# A nanobody interface with a MIP18 family-like domain

The starting design was a nanobody (VHH) modelled against a MIP18 family-like domain-containing protein, with all three complementarity-determining regions (CDRs) in contact. Every structure and change in binding described here was computed, and none was checked by experiment.

Target: MIEELSEENVRKILSVVKHPAIDRSLLDLGILKKITVEESRVIITLALPFSGIPKQIEDYLAHSVREPIKNLGYEVEVKTTVMNQEELQKFLAMEKEAWGI

Starting design: EVQLVESGGRLVRTGGSLRLSCAASGFTFGIGFRGWFRQAPGKEREVVAAIGSRGDWTWHADSVKGRFTISRDNAKNTVYLQMNSLKPEDTAVYYCAAARRYLNDEEGWDYWGQGTQVTVSS

Here is the predicted structure of the unmutated complex.
Amino acid sequence: MIEELSEENVRKILSVVKHPAIDRSLLDLGILKKITVEESRVIITLALPFSGIPKQIEDYLAHSVREPIKNLGYEVEVKTTVMNQEELQKFLAMEKEAWGI
Amino acid sequence: EVQLVESGGRLVRTGGSLRLSCAASGFTFGIGFRGWFRQAPGKEREVVAAIGSRGDWTWHADSVKGRFTISRDNAKNTVYLQMNSLKPEDTAVYYCAAARRYLNDEEGWDYWGQGTQVTVSS
């Protein structure tokens, strides 16, 4: 039913998806790193601040970005990577701001 | 200063129910994960349940799934663990904890309570 799906449209749809523990969106935290839209498939890359996060949390993050796009009728692939140092520093600063310290 | 205080632990019979509470002070409630751990004598401390800042995400260990339910009341800065169908193997000191970060073991949980004893008798 969506007229045309673009990376920009996907980013807007996902911009409201929040972290389960930090009062910030995945986009603002830099976790929502990359969106690629192919014909009928969307590939979403999540950048995680640390390796070895709980599988339960990783699954939740993947689910939270997959479902809004899947509900529009597209196939969704979610990939994960680990933040580089610059991304991590931005994440930590945003986390600190969200916690009020 | 962040402080977590558990309450509600006591002796109950097998099959009984019990609700644990964990009151928090010293930080804005709604940030970070909250969770319940337990440690039986001679065993490693293990995570029992966890809940996200808004309460819309929860997780329970397989050993307690269907019997235990974590919840939170952000207006009271309190998390709960409802324990039903209790078994002798649930006997342990139960600790509540809070984490800012995404780690899956004790190293990632920043704040801990002192613990409350739950004993399940035959």

Numbering is sequential along each chain and follows no antibody scheme. In CDR1, Ile31 rested on target Trp99, while Phe33 lay against the target's His19–Ala21 loop and helical Ile57. In CDR2, Ser53 and Arg54 hydrogen-bonded to that loop's backbone, and Trp57 and Trp59 covered target Gln56, Ile57 and Tyr60. CDR3 placed Arg100 on target Trp99 and Tyr102 beside target His19 and Ile57. Each mutant was made from, and compared with, the incumbent, the best design up to that point.

## CDR1 and CDR3 around target Ala21 and Trp99

The first mutant changed isoleucine 31 to serine and arginine 100 to lysine, both originally against target Trp99. It was a better predicted binder and became the incumbent. Both residues kept that contact, Ser31 added a hydrogen bond to the backbone of target Ala98, and binder Tyr102 gained contact with target Pro54 and a hydrogen bond to Gln56. The new bonds may explain the gain, though neither substitution was tested alone.

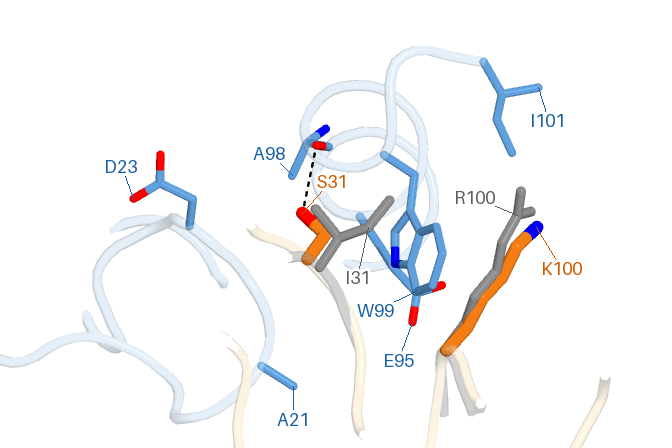
Isoleucine 31 to serine and arginine 100 to lysine, with old side chains gray, new ones orange, and target residues, including Ala98 and Trp99, blue. Dashes in these pictures mark polar contacts in a single prediction; the discussion ignores those that don't recur across predictions.

Glycine 32 to tyrosine was paired with asparagine 104 to phenylalanine. The glycine shared a backbone hydrogen bond with target Ala21, and the asparagine grazed target Pro54. The mutant scored far below the incumbent and could not be placed reliably on the target. Such closely apposed backbones may leave no room for a ring at position 32.

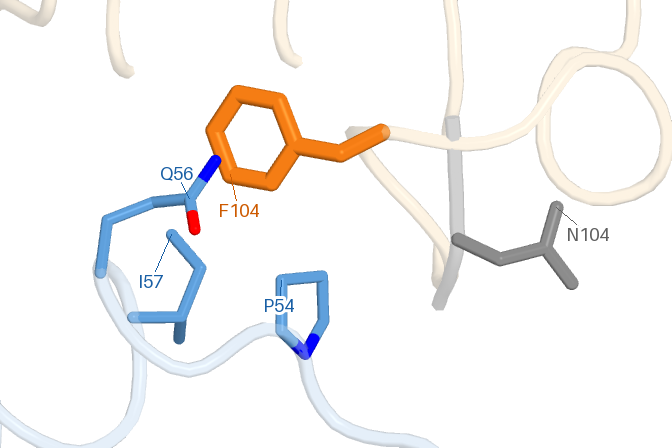
Asparagine 104 to phenylalanine, laid onto the incumbent's pose beside target Pro54, Gln56 and Ile57.

Glycine 32 to leucine altered the same backbone partner, together with arginine 101 to lysine. The arginine lay on target Phe50 and formed a salt bridge with Glu95. The pair was predicted to impair binding severely, and no dependable pose emerged. Crowding at position 32 was again plausible, although the shorter lysine might also have bridged less well.

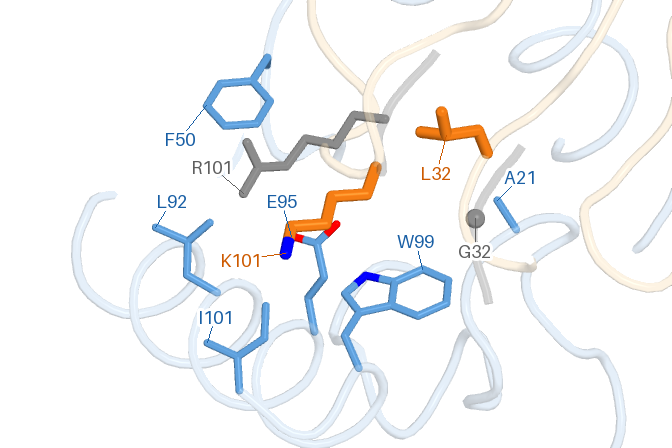
Glycine 32 to leucine and arginine 101 to lysine, with target Ala21, Phe50 and Glu95.

Glycine 32 to arginine came with phenylalanine 33 to leucine, which replaced the ring touching target His19, Pro20, Ala21 and Ile57. This mutant underperformed in silico, and its placement was uncertain. Every replacement of Gly32 had thus fared badly, suggesting a need for glycine, though each had a companion substitution.

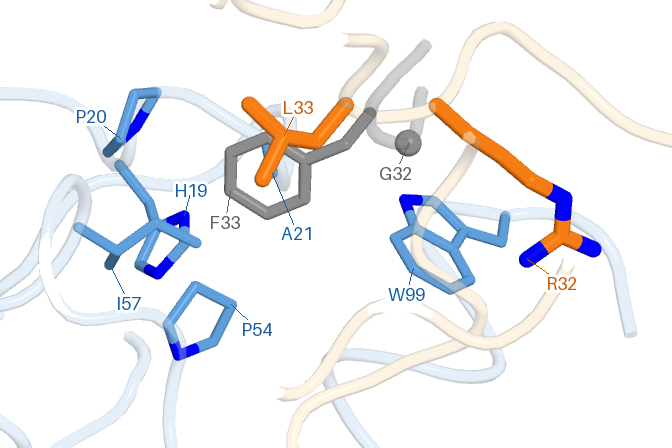
Glycine 32 to arginine and phenylalanine 33 to leucine, with target Pro20, Ala21 and Ile57.

## The surface between target Pro20 and Gln56

Serine 53 to proline was combined with tryptophan 59 to threonine. The serine hydrogen-bonded to target Pro20 through both backbone and side chain, and the tryptophan leaned on target Gln56. The result was a much poorer predicted binder, without a trustworthy pose. Proline lacks an amide hydrogen and may have disrupted the backbone pairing, while threonine offered less packing surface.

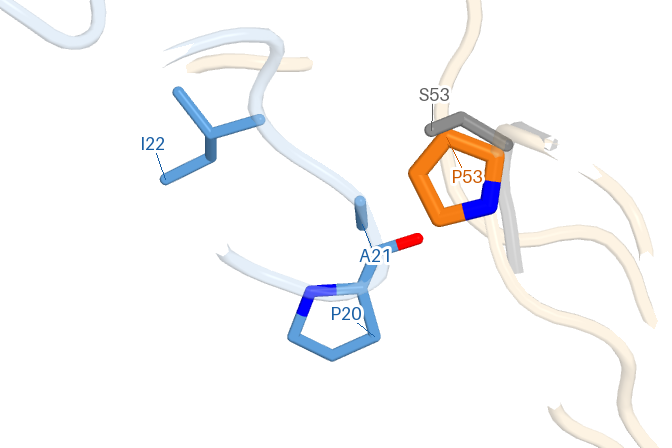
Serine 53 to proline, superimposed on the incumbent's pose near target Pro20, Ala21 and Ile22.

Tryptophan 57 to phenylalanine changed a ring lying against target Pro20, Gln56, Ile57 and Tyr60. This single substitution was predicted to improve binding greatly and was carried forward. Phenylalanine touched the same residues, and binder Arg54 gained contact with target Lys18. The smaller ring perhaps seated CDR2 more comfortably, but the contacts hardly explained so large an effect.

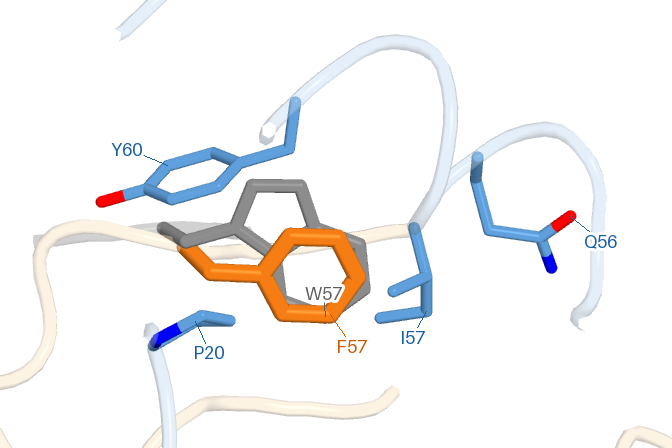
Tryptophan 57 to phenylalanine among target Pro20, Gln56, Ile57 and Tyr60.

Tyrosine 102 to phenylalanine removed the hydroxyl from a residue that touched target Gln56 and Ile57 and hydrogen-bonded to the former. The mutant scored about level with the incumbent, which stayed. The ring kept both neighbours and reached target Pro54, while the hydrogen bond disappeared and binder Arg54 left target Lys18. That bond apparently contributed little.

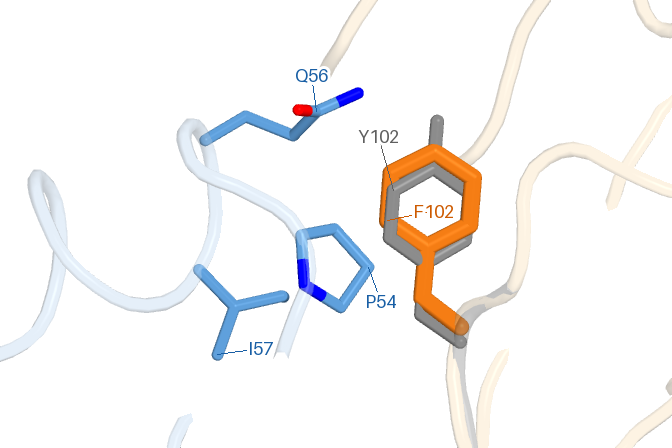
Tyrosine 102 to phenylalanine beside target Pro54, Gln56 and Ile57.

Phenylalanine 33 to tyrosine accompanied leucine 103 to phenylalanine. The original ring met target Pro20, Ala21 and Ile57, and the leucine met target Pro54. This mutant outperformed the incumbent in silico and replaced it. Tyr33 kept the same partners, Phe103 only brushed target Pro54, and binder Asp56 lost a hydrogen bond to target Tyr60. These contacts neither explained the gain nor singled out either substitution.

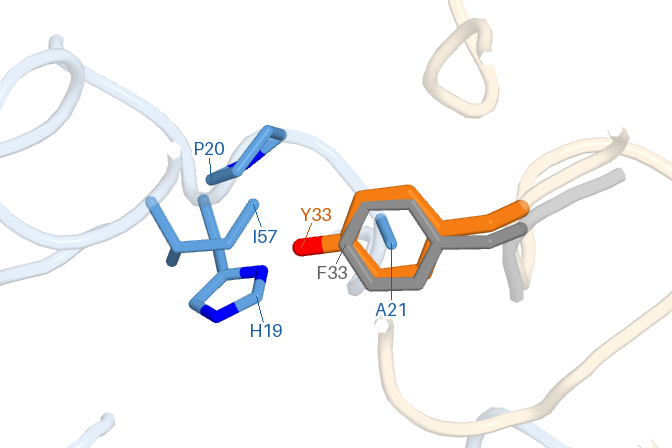
Phenylalanine 33 to tyrosine with target His19, Pro20, Ala21 and Ile57.

## The edges at target Asp23 and Gln56

Glycine 30 to aspartate changed a residue in marginal contact with target Ala21 and Asp23, while asparagine 104 to leucine changed one hydrogen-bonded to target Gln56. Together they were expected to hurt binding. Asp30 sat near target Asp23, probably repelling it, and leucine could not keep the hydrogen bond. Binder Tyr102 also lost its bond to target Gln56, and binder Tyr33 left target Pro20. A new bond from binder Ser31 to the backbone of target Ala21 seemingly did not compensate.

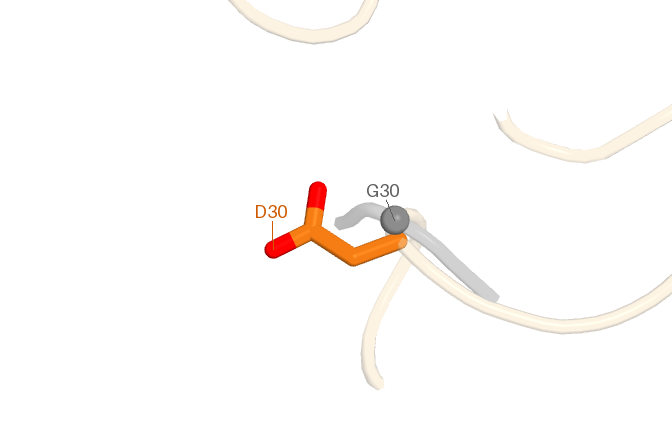
Glycine 30 to aspartate, with no target residue near enough to be drawn.

Serine 53 to isoleucine revisited the residue bonded to target Pro20. Predicted binding was essentially unchanged, and serine was retained. Isoleucine lost the side-chain bond but kept the backbone one and spread along target Ala21, Ile22 and Asp23. Binder Arg54 gained a bond to the backbone of target Lys18, and binder Asp110 reached target Trp99. Taken with the proline mutant, this suggested that the backbone mattered more than the hydroxyl.

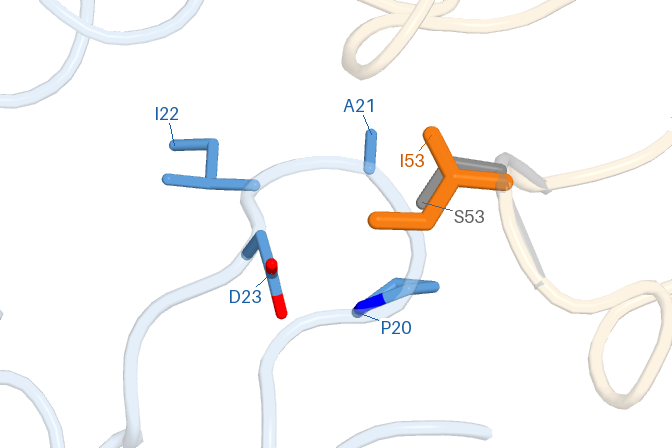
Serine 53 to isoleucine along target Pro20, Ala21, Ile22 and Asp23.

Tyrosine 102 to leucine removed the ring lying on target Pro54, Gln56 and Ile57. The mutant was neither a better nor a poorer predicted binder and was set aside. Leucine still met target Gln56 and Ile57, without the hydrogen bond, so hydrophobic bulk seemed sufficient there.

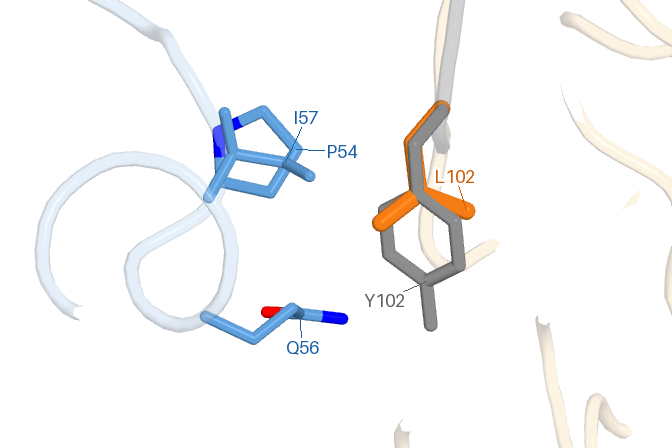
Tyrosine 102 to leucine near target Pro54, Gln56 and Ile57.

## Across the target's Pro20 loop and Trp99 helix

Tyrosine 33 to threonine was made with lysine 100 to histidine. The tyrosine covered target Pro20, Ala21 and Ile57, and the lysine lay along target Glu95 and Trp99. The mutant scored far below the incumbent, with no reliable arrangement. Threonine was probably too small to substitute for a ring, and histidine may have lacked lysine's reach and steady charge.

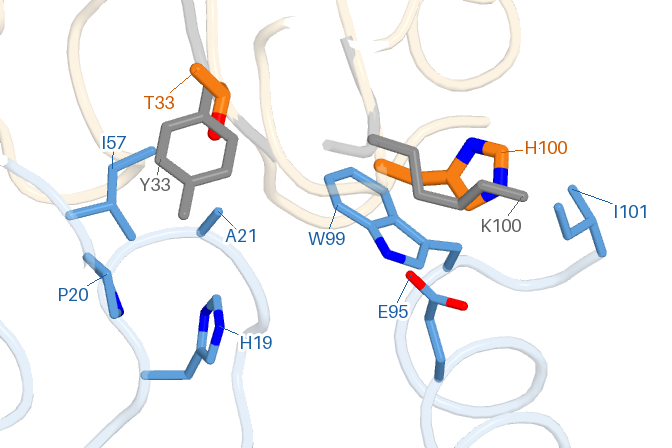
Tyrosine 33 to threonine and lysine 100 to histidine, with target Pro20, Ile57, Glu95 and Trp99.

Glycine 52 to tyrosine joined phenylalanine 57 to tyrosine. The glycine skimmed target Pro20, and the phenylalanine spanned that proline and the target helix bearing Tyr60. The pair underperformed badly in silico, leaving the pose unresolved. A ring at position 52 may have crowded the loop, or the hydroxyl at position 57 may have been costly to bury.

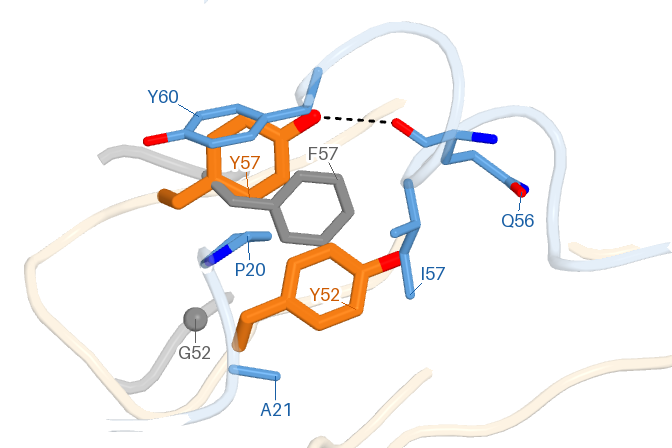
Glycine 52 to tyrosine and phenylalanine 57 to tyrosine, with target Pro20, Ile57 and Tyr60.

Arginine 54 to asparagine was tested alongside tyrosine 102 to phenylalanine. The arginine touched target Lys18 and bonded to the His19 backbone, while the tyrosine bonded to target Gln56. The pair was expected neither to help nor to hurt, and the incumbent stood. Asn54 made only faint contact, Phe102 kept the ring's packing, and binder Ser53 shifted a hydrogen bond from target Pro20 to Ala21. The arginine's contacts appeared dispensable.

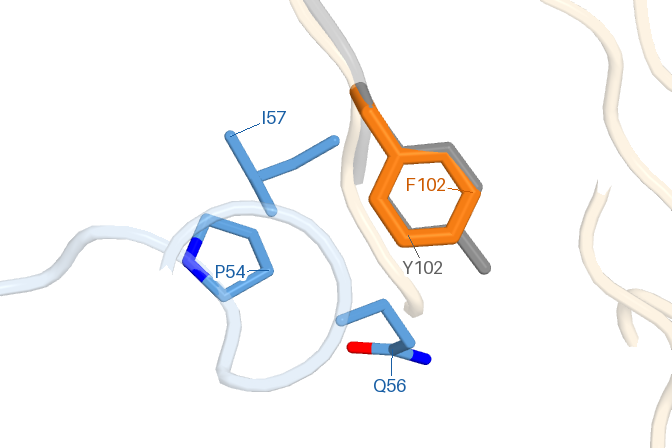
Tyrosine 102 to phenylalanine in the double mutant, with target Pro54, Gln56 and Ile57.

Serine 31 to phenylalanine replaced the hydrogen-bond partner of target Ala98, and tyrosine 111 to threonine replaced a ring on target Trp99 and Ile101. This was a poorer predicted binder. Phe31 rested on target Ala98 and Trp99 without the bond, and Thr111 made no lasting contact. Binder Arg101 and Tyr102 loosened from target Glu95 and Gln56, respectively, although CDR3 gained contacts with target Ile53 and Pro54. The losses probably outweighed the new packing.

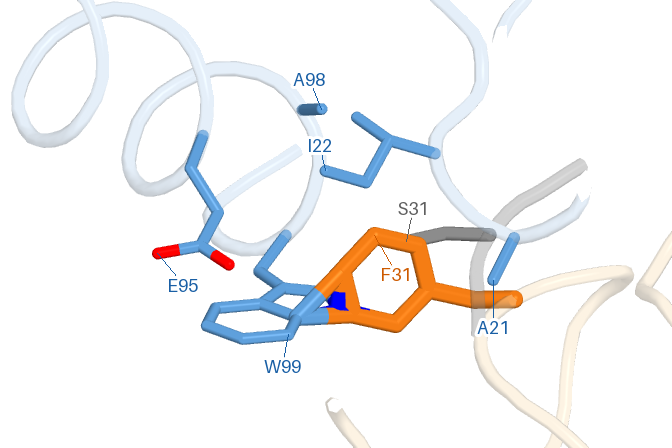
Serine 31 to phenylalanine near target Ala21, Ala98 and Trp99.

Alanine 99 to isoleucine and lysine 100 to phenylalanine altered neighbours facing target Trp99, which the alanine touched only lightly. They were predicted to impair binding sharply, and no credible pose was found. Added bulk may have obstructed the helix, and the positive charge near target Glu95 was removed from position 100.

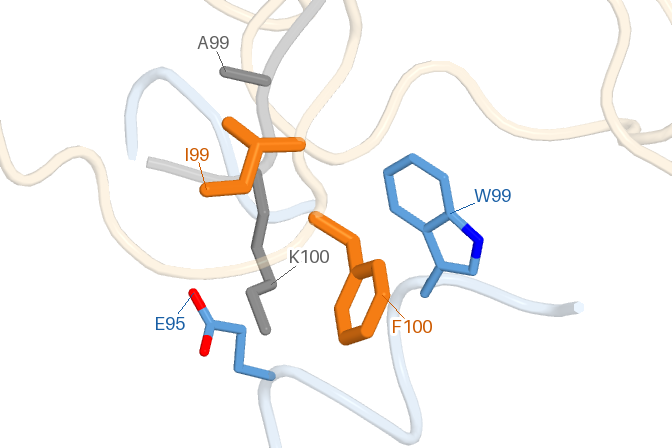
Alanine 99 to isoleucine and lysine 100 to phenylalanine, with target Glu95 and Trp99.

Serine 31 to leucine and phenylalanine 57 to glutamine changed the residue bonded to target Ala98 and the ring between target Pro20 and Tyr60. The mutant scored far below the incumbent and could not be positioned with confidence. Leucine had no hydroxyl to offer, and polar, flexible glutamine probably suited the ring's largely nonpolar site poorly.

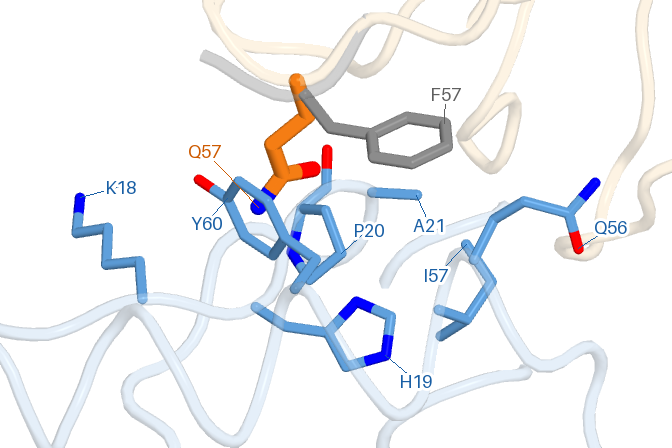
Phenylalanine 57 to glutamine, laid onto the incumbent's pose among target Pro20, Gln56, Ile57 and Tyr60.

## The interface as a whole

The highest-ranked design was: EVQLVESGGRLVRTGGSLRLSCAASGFTFGSGYRGWFRQAPGKEREVVAAIGSRGDFTWHADSVKGRFTISRDNAKNTVYLQMNSLKPEDTAVYYCAAAKRYFNDEEGWDYWGQGTQVTVSS

It carried isoleucine 31 to serine, phenylalanine 33 to tyrosine, tryptophan 57 to phenylalanine, arginine 100 to lysine and leucine 103 to phenylalanine. It was a far better predicted binder than the start, with a confidently modelled interface.

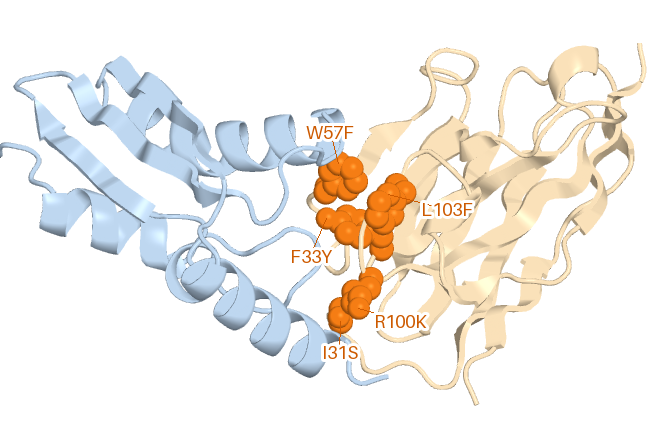
The final complex, with the target pale blue, the binder pale orange, and side chains differing from the start as orange spheres.

The predictions favored a binder that paired its backbone with the target's Pro20–Ala21 loop, through glycine at position 32 and serine or isoleucine at 53. They favored aromatic rings linking that loop to the helix at target Ile57: tyrosine at binder position 33 and, most clearly, phenylalanine at 57. Along the target's Glu95–Trp99 helix, the preferred binder offered a small hydrogen-bonding residue at 31, long cationic side chains at 100 and 101, and rings at 27 and 111. Position 102 accepted either aromatic or aliphatic bulk, and 54 tolerated asparagine.

The predictions disfavored bulky residues at binder positions 31, 32, 52 and 99, proline at 53, rings at 100, loss of the rings at 33 and 57, and negative charge near target Asp23. These cautions all came from paired substitutions, so the share of each position remained an inference.